# Side-chain changes in a nanobody against ribosomal RNA small subunit methyltransferase D

The target was ribosomal RNA small subunit methyltransferase D from a Gammaproteobacteria bacterium.

Target sequence: MKSLHLSITAGNLRSRKVHYYQLSSLRPTKTYVRELIFNVCRVENYFNVLDLFAGSGILSAESISRGAKSAHLVESDRSICNKISEEFNKLNISNYEIHNKDVLKFLANESTNDYHMIYIDPPYNKQIIKEVYNLLAAKKFTKNNKYLYFEHSKQIEDASLLDLISVDYKIIKNLSIGGVSYTIAEKREK

Starting nanobody, numbered sequentially along the chain: EVQLLESGGGLVQPGGSLRLSCAASGRTDGIIAMAWFRQAPGKERELVSEIDIFGETDYADSVKGRFTISRDNSKNTLYLQMNSLKPEDTAVYYCNAARLEGIRSREYWGQGTLVTVSS

Here is the predicted structure of the unmutated complex.
């Protein structure tokens, strides 16, 4: 299995590398999009991060590098979980948890709702973001949430996803690049 | 608006080379990424290669090592150098650009250029 790498773009781990397996199902978030996320979503030192469909773990690594308090990563593939653990250990990242679970099963059983930044980046061949979001809302993950990021193939999800999210979140960026939609949303004030 | 015009397609024998070009015109100042897609007869359109404003490139596994994407920012022109062409590379090749427009971006597509690899 071939290995590729990504460079962390800012923070105390700037320029450090995160290695990941080259798999057709694994497309790490592009550098431009990562820069944009963290330019518009300022990470605070009290932020707890939830990284659903973690993949390479790069979004969690970027968040921690920029001072996030903790990151909880969910990834259903055991070999990818092991790779994330190995890479985070090499980077001396200790404020994380990796859960080798299906995302919906994880969310159904998780009792905390103190995630300030939530990433939703499922495989592009799955139409699952509405179901994930509805479960997040039902389980009160959105109550104290500040920022939501999600990406999807435009062939798989339709525009009604943004309508659903917009009830409780303001869309602050929505990019379409190469047939993929990237959305950054901020929780509305009451 | 952004207009994209592809050129450089044609008929070539297996093992041959072609260089595709895509000239971008109009409001090009907000383009954040450009890409080549291809669509073979009876197949879905697929990403071939992509390059962003930082110069980061990505390639489909089937073309890696044979194809090279590049961009000339001074001319707003995207290139695809295709070497060691195979019959399975036969497709209509489309230029794609993503342009940032406020809080959203839009994608723009060219009309396509046909590449045929045949003995």
């Amino acid at each position: 299995m071939k290995s590729l790498h990504l460079s962390i773009t800012a923070g105390n781990l700037r320029s450090r590398k995160v290695h990941y397996y080259q798999l057709s199902s694994l497309r790490p978030t592009k550098t431009y999009v990562r820069e944009l996320i963290f330019n518009v979503c300022r990470v605070e030192n009290y932020f707890n991060v939830l990284d659903l469909f973690a993949g390479s773990g790069i979004l969690s690594a970027e968040s921690i590098s920029r001072g996030a308090k903790s990151a909880h990563l969910v990834e259903s593939d055991r070999s990818i979980c092991n790779k994330i653990s190995e890479e985070f250990n090499k980077l001396n990242i200790s404020n994380y948890e990796i859960h080798n679970k299906d995302v919906l099963k994880f969310l159904a059983n998780e009792s905390t709702n103190d995630y300030h930044m939530i990433y939703i980046d499922p495989p592009y061949n799955k139409q699952i973001i509405k179901e994930v979001y509805n479960l997040l809302a039902a389980k009160k993950f959105t109550k104290n949430n500040k920022y939501l990021y999600f990406e999807h193939s435009k062939q798989i999800e339709d525009a009604s996803l943004l309508d659903l999210i917009s009830v409780d979140y303001k869309i602050i960026k929505n990019l379409s690049i190469g047939g993929v939609s990237y959305t950054i949303a901020e929780k509305r004030e009451k | 608006e952004v207009q994209l015009l592809e050129s450089g397609g044609g008929l070539v024998q297996p093992g041959g080379s072609l260089r595709l070009s895509c000239a971008a015109s109009g409001r090009t100042d907000g383009i954040i990424a450009m890409a080549w897609f291809r669509q073979a007869p009876g197949k879905e359109r697929e990403l071939v290669s992509e390059i962003d404003i930082f110069g980061e490139t990505d390639y489909a596994d089937s073309v890696k090592g044979r194809f090279t994407i590049s961009r000339d920012n001074s001319k707003n022109t995207l290139y695809l150098q295709m070497n060691s062409l195979k019959p399975e590379d036969t497709a209509v090749y489309y230029c794609n650009a993503a342009r940032l427009e406020g809080i959203r971006s839009r994608e723009y597509w060219g009309q396509g250029t046909l590449v045929t690899v045949s003995s």

All structures and binding effects here are model predictions, and experiments might show otherwise.

## Alanine 98 to glycine

In the nanobody's CDR3, Ala98 rested against target Ile177. Removing its methyl group was disfavored by the calculation. The variant had no reliable pose, perhaps because glycine gave up a nonpolar contact and loosened the backbone.

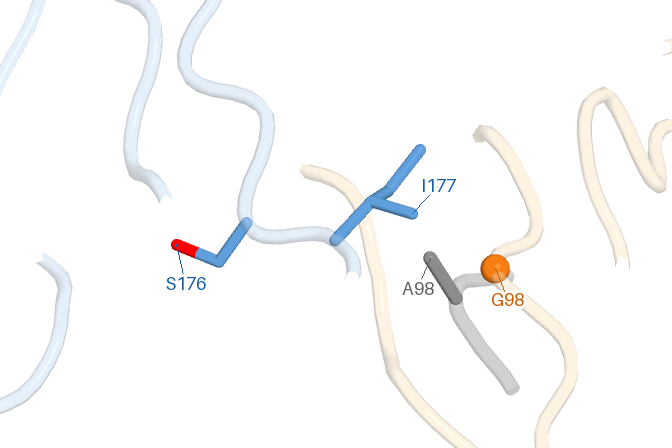
Alanine 98 to glycine beside target Ser176 and Ile177, with the old side chain gray, the new one orange and target residues blue. Dashes in these pictures mark polar contacts in a single prediction; the discussion ignores those that don't recur across predictions.

## Arginine 104 to aspartate

Arg104 of CDR3 formed a hydrogen bond with target Asn174. Substituting aspartate was computed to be unfavorable, and the binding position became uncertain. A shorter, oppositely charged side chain may have been unable to keep that bond.

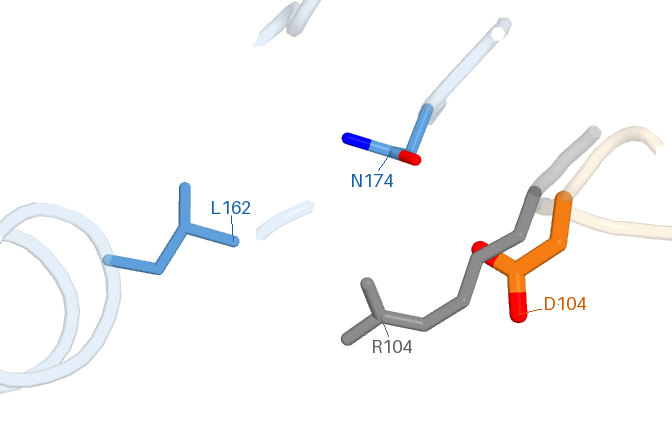
Arginine 104 to aspartate, with target Leu162 and Asn174.

## Leucine 100 to phenylalanine and serine 105 to alanine

Both changes fell in CDR3. Leu100 grazed target Tyr32 and Leu175, while Ser105 lay against target Leu175 and hydrogen-bonded to the backbone of Asn174 and Ser176. The calculation strongly disfavored the pair. No dependable pose emerged, and either the added ring or the missing hydroxyl could have been responsible.

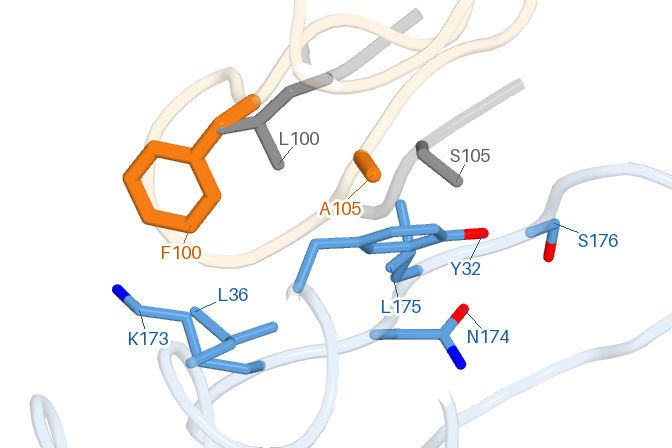
Leucine 100 to phenylalanine and serine 105 to alanine, near target Tyr32, Asn174, Leu175 and Ser176.

## Glutamate 56 to tyrosine and glycine 102 to alanine

Glu56 in CDR2 touched and hydrogen-bonded to target Thr31, and the backbone of Gly102 in CDR3 bonded to target Lys173. Together the changes were computed to be highly unfavorable, leaving the complex poorly defined. Tyrosine may have disrupted the polar contact, or alanine may have strained a loop shape that suited glycine.

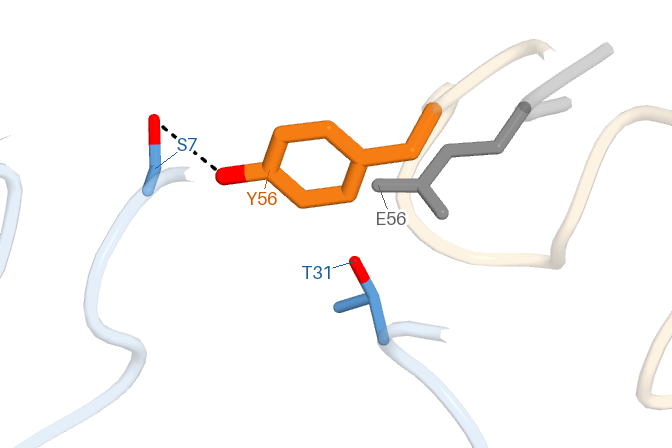
Glutamate 56 to tyrosine, with target Ser7 and Thr31.

## Glycine 102 to arginine and serine 105 to glycine

Nanobody Gly102 and Ser105 both bonded to the target strand running from Lys173 to Ser176. This variant was heavily disfavored by the calculation and could not be placed with confidence. Added bulk at one position or added flexibility at the other could have disturbed the pairing.

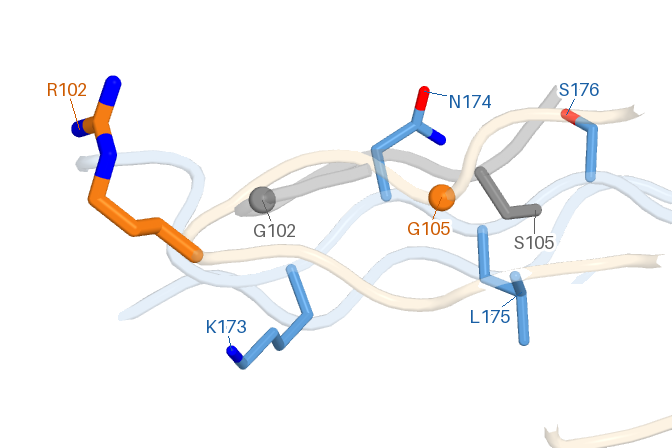
Glycine 102 to arginine and serine 105 to glycine, along target Lys173 to Ser176.

## Glutamate 56 to glutamine and isoleucine 103 to leucine

Nanobody Glu56 engaged target Thr31, while Ile103 in CDR3 contacted target Ile172 and paired backbones with Asn174. These conservative changes were computed to be very unfavorable, with no trustworthy pose. Glutamine removed a charge and leucine lacked the beta branching that suits strands, but their effects could not be separated.

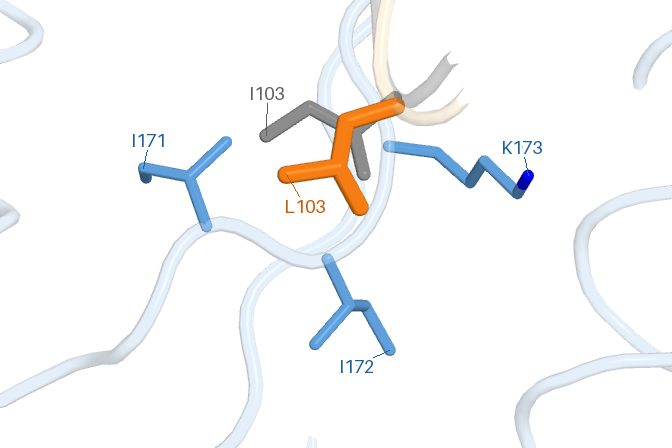
Isoleucine 103 to leucine, with target Ile171, Ile172 and Lys173.

## Serine 105 to tryptophan

This change altered only nanobody Ser105, which sat against target Asn174, Leu175 and Ser176. The calculation disfavored tryptophan by a wide margin and found no convincing arrangement. A large ring probably could not fit where the two backbones ran so close.

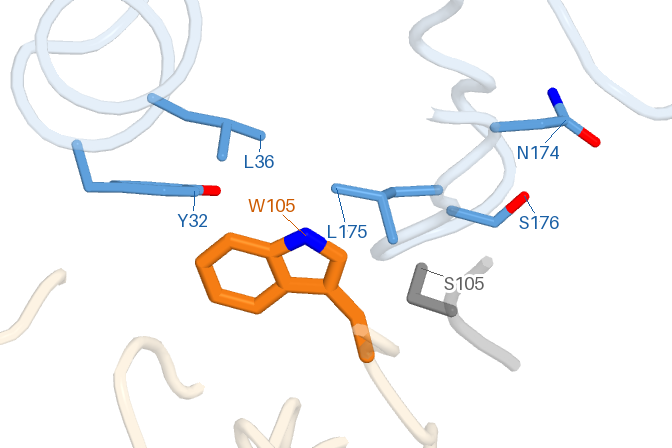
Serine 105 to tryptophan, near target Tyr32 and Asn174 to Ser176.

## Phenylalanine 54 to asparagine and alanine 98 to valine

Phe54 of CDR2 lay on target Thr31, Tyr32 and Glu35, and nanobody Ala98 met target Ile177. The calculation favored this combination, which became the current lead. Asn54 hydrogen-bonded to target Glu35 and Val98 kept the Ile177 contact, although nanobody Glu107 lost its contacts with target Ser176 and Gly178. The new bond or valine's larger nonpolar surface could have helped.

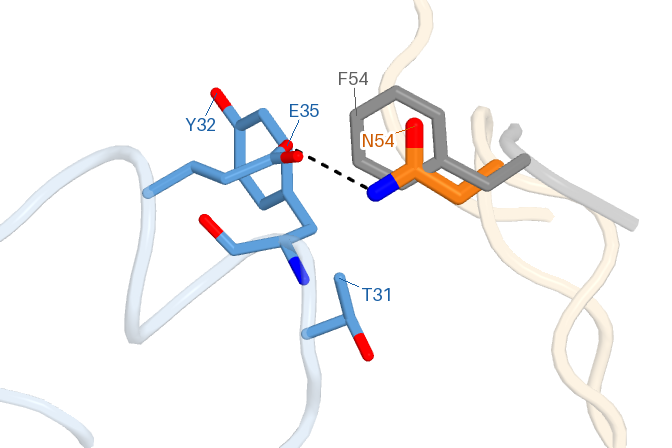
Phenylalanine 54 to asparagine, with target Thr31, Tyr32 and Glu35.

## Leucine 100 to proline

In the current lead, nanobody Leu100 only brushed target Tyr32. Proline was computed to be highly favorable and was carried forward. It touched Tyr32 just as lightly, and nanobody Asn54 lost its bond to target Glu35, so the contacts did not explain the gain. Proline's ring may have held CDR3 in a suitable shape.

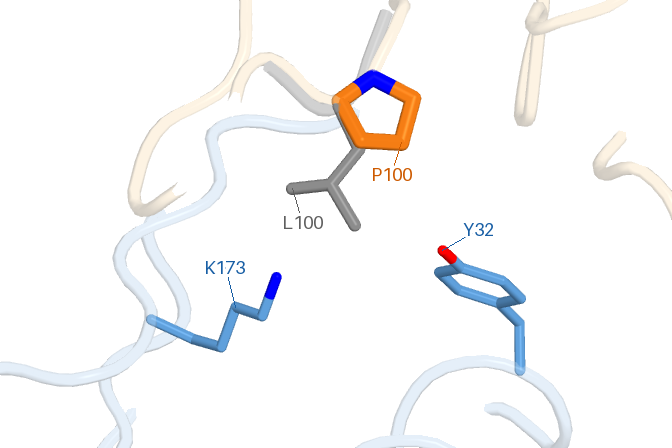
Leucine 100 to proline, with target Tyr32 and Lys173.

## Isoleucine 53 to threonine and aspartate 58 to serine

Within CDR2, Ile53 skimmed target Tyr32, and Asp58 formed a salt bridge with target Arg27. The double change was strongly disfavored by the calculation. Thr53 made no lasting contact, and Ser58 only grazed target Lys30. Losing the charge pair was a plausible cause, though the threonine may also have mattered.

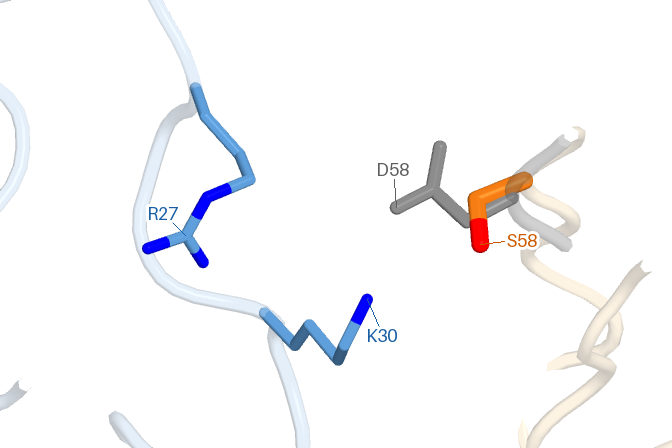
Aspartate 58 to serine, with target Arg27 and Lys30.

## Glutamate 50 to tyrosine and arginine 104 to proline

Glu50 in CDR2 made a salt bridge with target Lys30, and nanobody Arg104 bonded to target Asn174. Replacing both was computed to be unfavorable. The nanobody adopted a different pose, with Tyr50 against target Tyr32 and Ile177, and Pro104 just reaching target Arg42. The new packing apparently did not make up for the lost polar contacts.

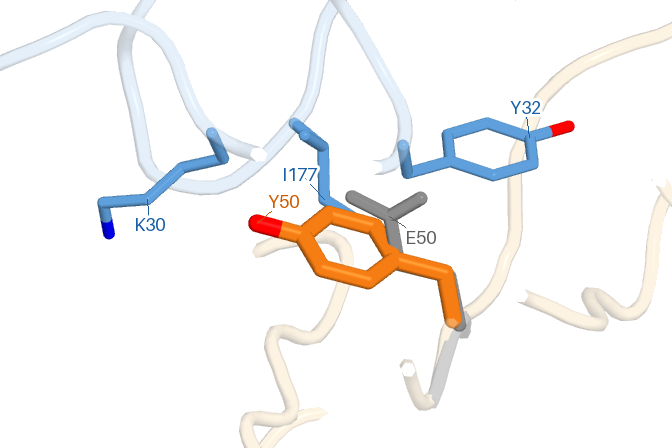
Glutamate 50 to tyrosine near target Lys30, Tyr32 and Ile177, with the old nanobody laid onto the new pose.

## Aspartate 52 to phenylalanine

Asp52 of CDR2 made only marginal contact with target Lys30 and Tyr32. Phenylalanine was favored by the calculation, and this variant became the current lead. Its ring packed against target Lys30, Tyr32 and Ile177, probably covering nonpolar surface that a small, charged group suited poorly. Nanobody Glu56 and Asp58 also settled against target Lys30, and Glu56 gained a bond to the Tyr32 backbone, while nanobody Ile32 left target Ile177.

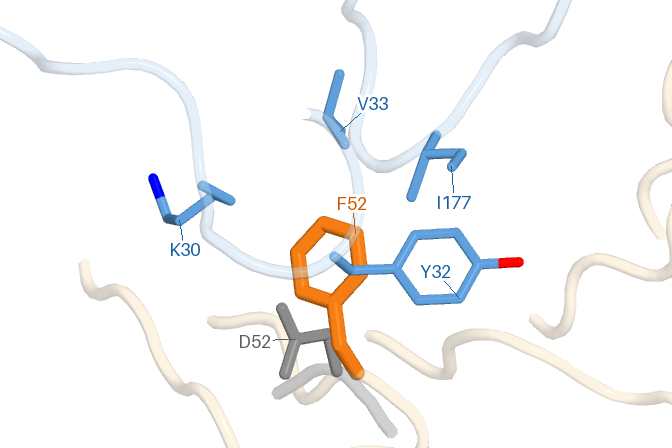
Aspartate 52 to phenylalanine, with target Lys30, Tyr32, Val33 and Ile177.

## Serine 105 to histidine

Nanobody Ser105 now touched target Leu175 and bonded to the Ser176 backbone. Histidine was computed to be very unfavorable. It nevertheless bonded to the backbone of target Asn174 and Ser176 and packed against Leu175 and Ser176, so the contacts offered no explanation. As with tryptophan, a ring may have crowded the site.

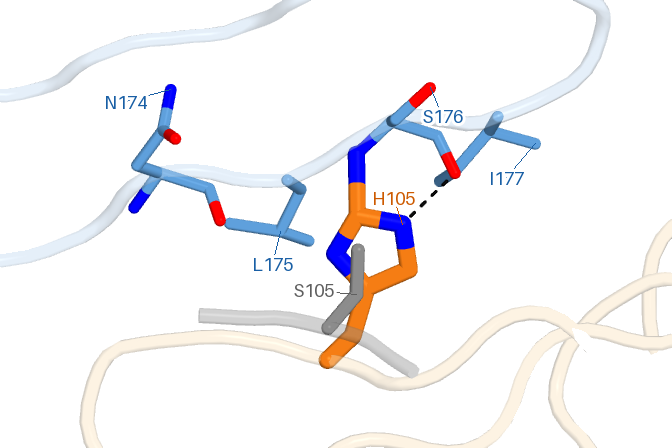
Serine 105 to histidine, along target Asn174 to Ile177.

## Valine 98 to alanine

This change returned nanobody Val98, which lay on target Ile177, to its original identity. The calculation disfavored the reversal. Alanine still touched Ile177 and nanobody Glu107 recovered its lost contacts, but framework Leu47 separated from target Gly178. Valine therefore contributed in its own right in this background, probably by filling the space more fully.

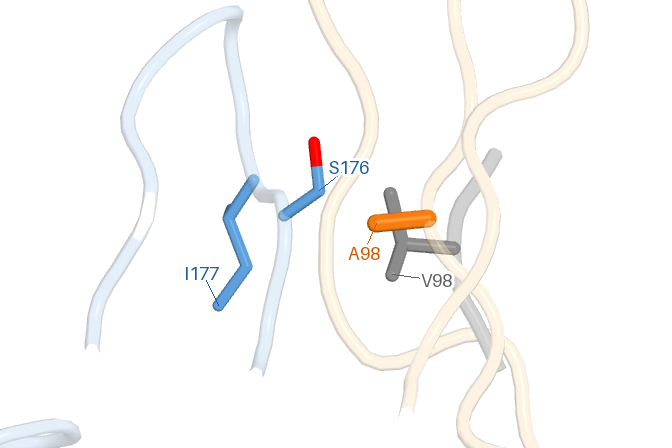
Valine 98 to alanine, with target Ser176 and Ile177.

## Isoleucine 53 to valine and glutamate 56 to tryptophan

Nanobody Ile53 rested on target Tyr32, while Glu56 touched target Lys30 and Thr31 and hydrogen-bonded to Thr31 and Tyr32. The pair was computed to be strongly unfavorable. Val53 still met Tyr32, but Trp56 merely leaned on Thr31, and nanobody Asp58 lost its salt bridge with target Lys30. The broken polar network was the likelier cause, although neither change was tested alone.

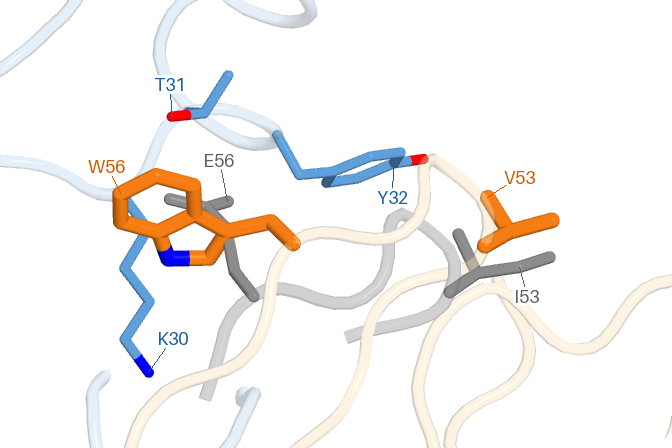
Isoleucine 53 to valine and glutamate 56 to tryptophan, with target Lys30, Thr31 and Tyr32.

## Asparagine 54 to serine

Nanobody Asn54 lightly touched target Thr31 and Tyr32. Serine was computed to be about neutral, and the current lead was retained. Ser54 grazed only Thr31, and several nearby contacts with target Tyr32 lapsed while nanobody Ile32 regained target Ile177. This peripheral position seemed to accept either small polar residue.

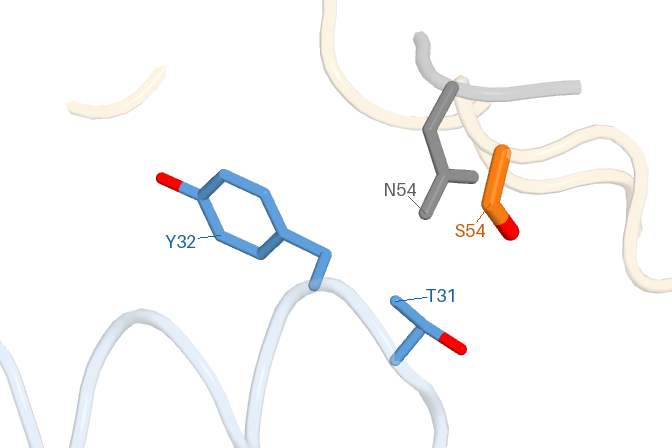
Asparagine 54 to serine, with target Thr31 and Tyr32.

## The resulting design

The best design carried aspartate 52 to phenylalanine, phenylalanine 54 to asparagine, alanine 98 to valine and leucine 100 to proline. The calculation strongly favored it over the starting nanobody and modelled its interface with confidence.

Final sequence: EVQLLESGGGLVQPGGSLRLSCAASGRTDGIIAMAWFRQAPGKERELVSEIFINGETDYADSVKGRFTISRDNSKNTLYLQMNSLKPEDTAVYYCNAVRPEGIRSREYWGQGTLVTVSS

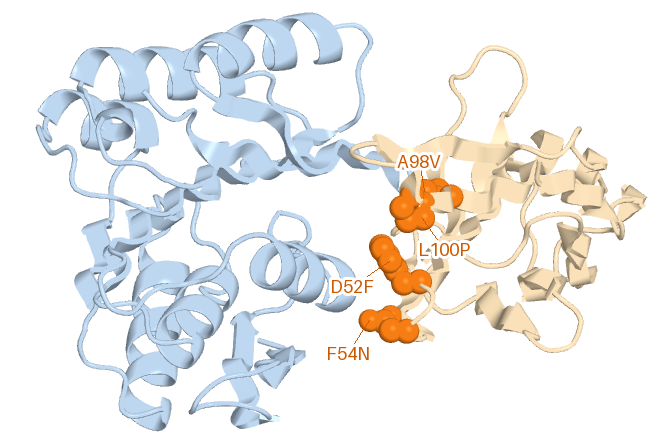
The whole final complex, with the target pale blue, the nanobody pale orange and side chains that differ from the start as orange spheres.

## What the predictions favored at this target

The predictions favored nonpolar cover for target Tyr32 and Ile177, supplied by nanobody Phe52 together with Ile32 and Ile53 on the former and Val98 on the latter. Acidic side chains suited the neighboring polar surface: nanobody Glu56 bonded to target Thr31 and Tyr32, Asp58 paired with target Arg27 and Lys30, and Asp61 also met Arg27. Elsewhere, nanobody Glu107 paired with target Lys154, and framework Phe37 and Leu47 covered target Gly178.

In CDR3, the calculation preferred proline at 100 and a small serine at 105, with Gly102 and Ile103 holding the loop along the target strand from Ile172 to Asn174. It argued against rings at 105, aspartate in place of Arg104, and side chains smaller than valine at 98. Every variant that replaced nanobody Glu50, Ile53, Glu56, Asp58, Gly102 or Ile103 was also disfavored, but each carried a second change, so the case for keeping those residues was less direct.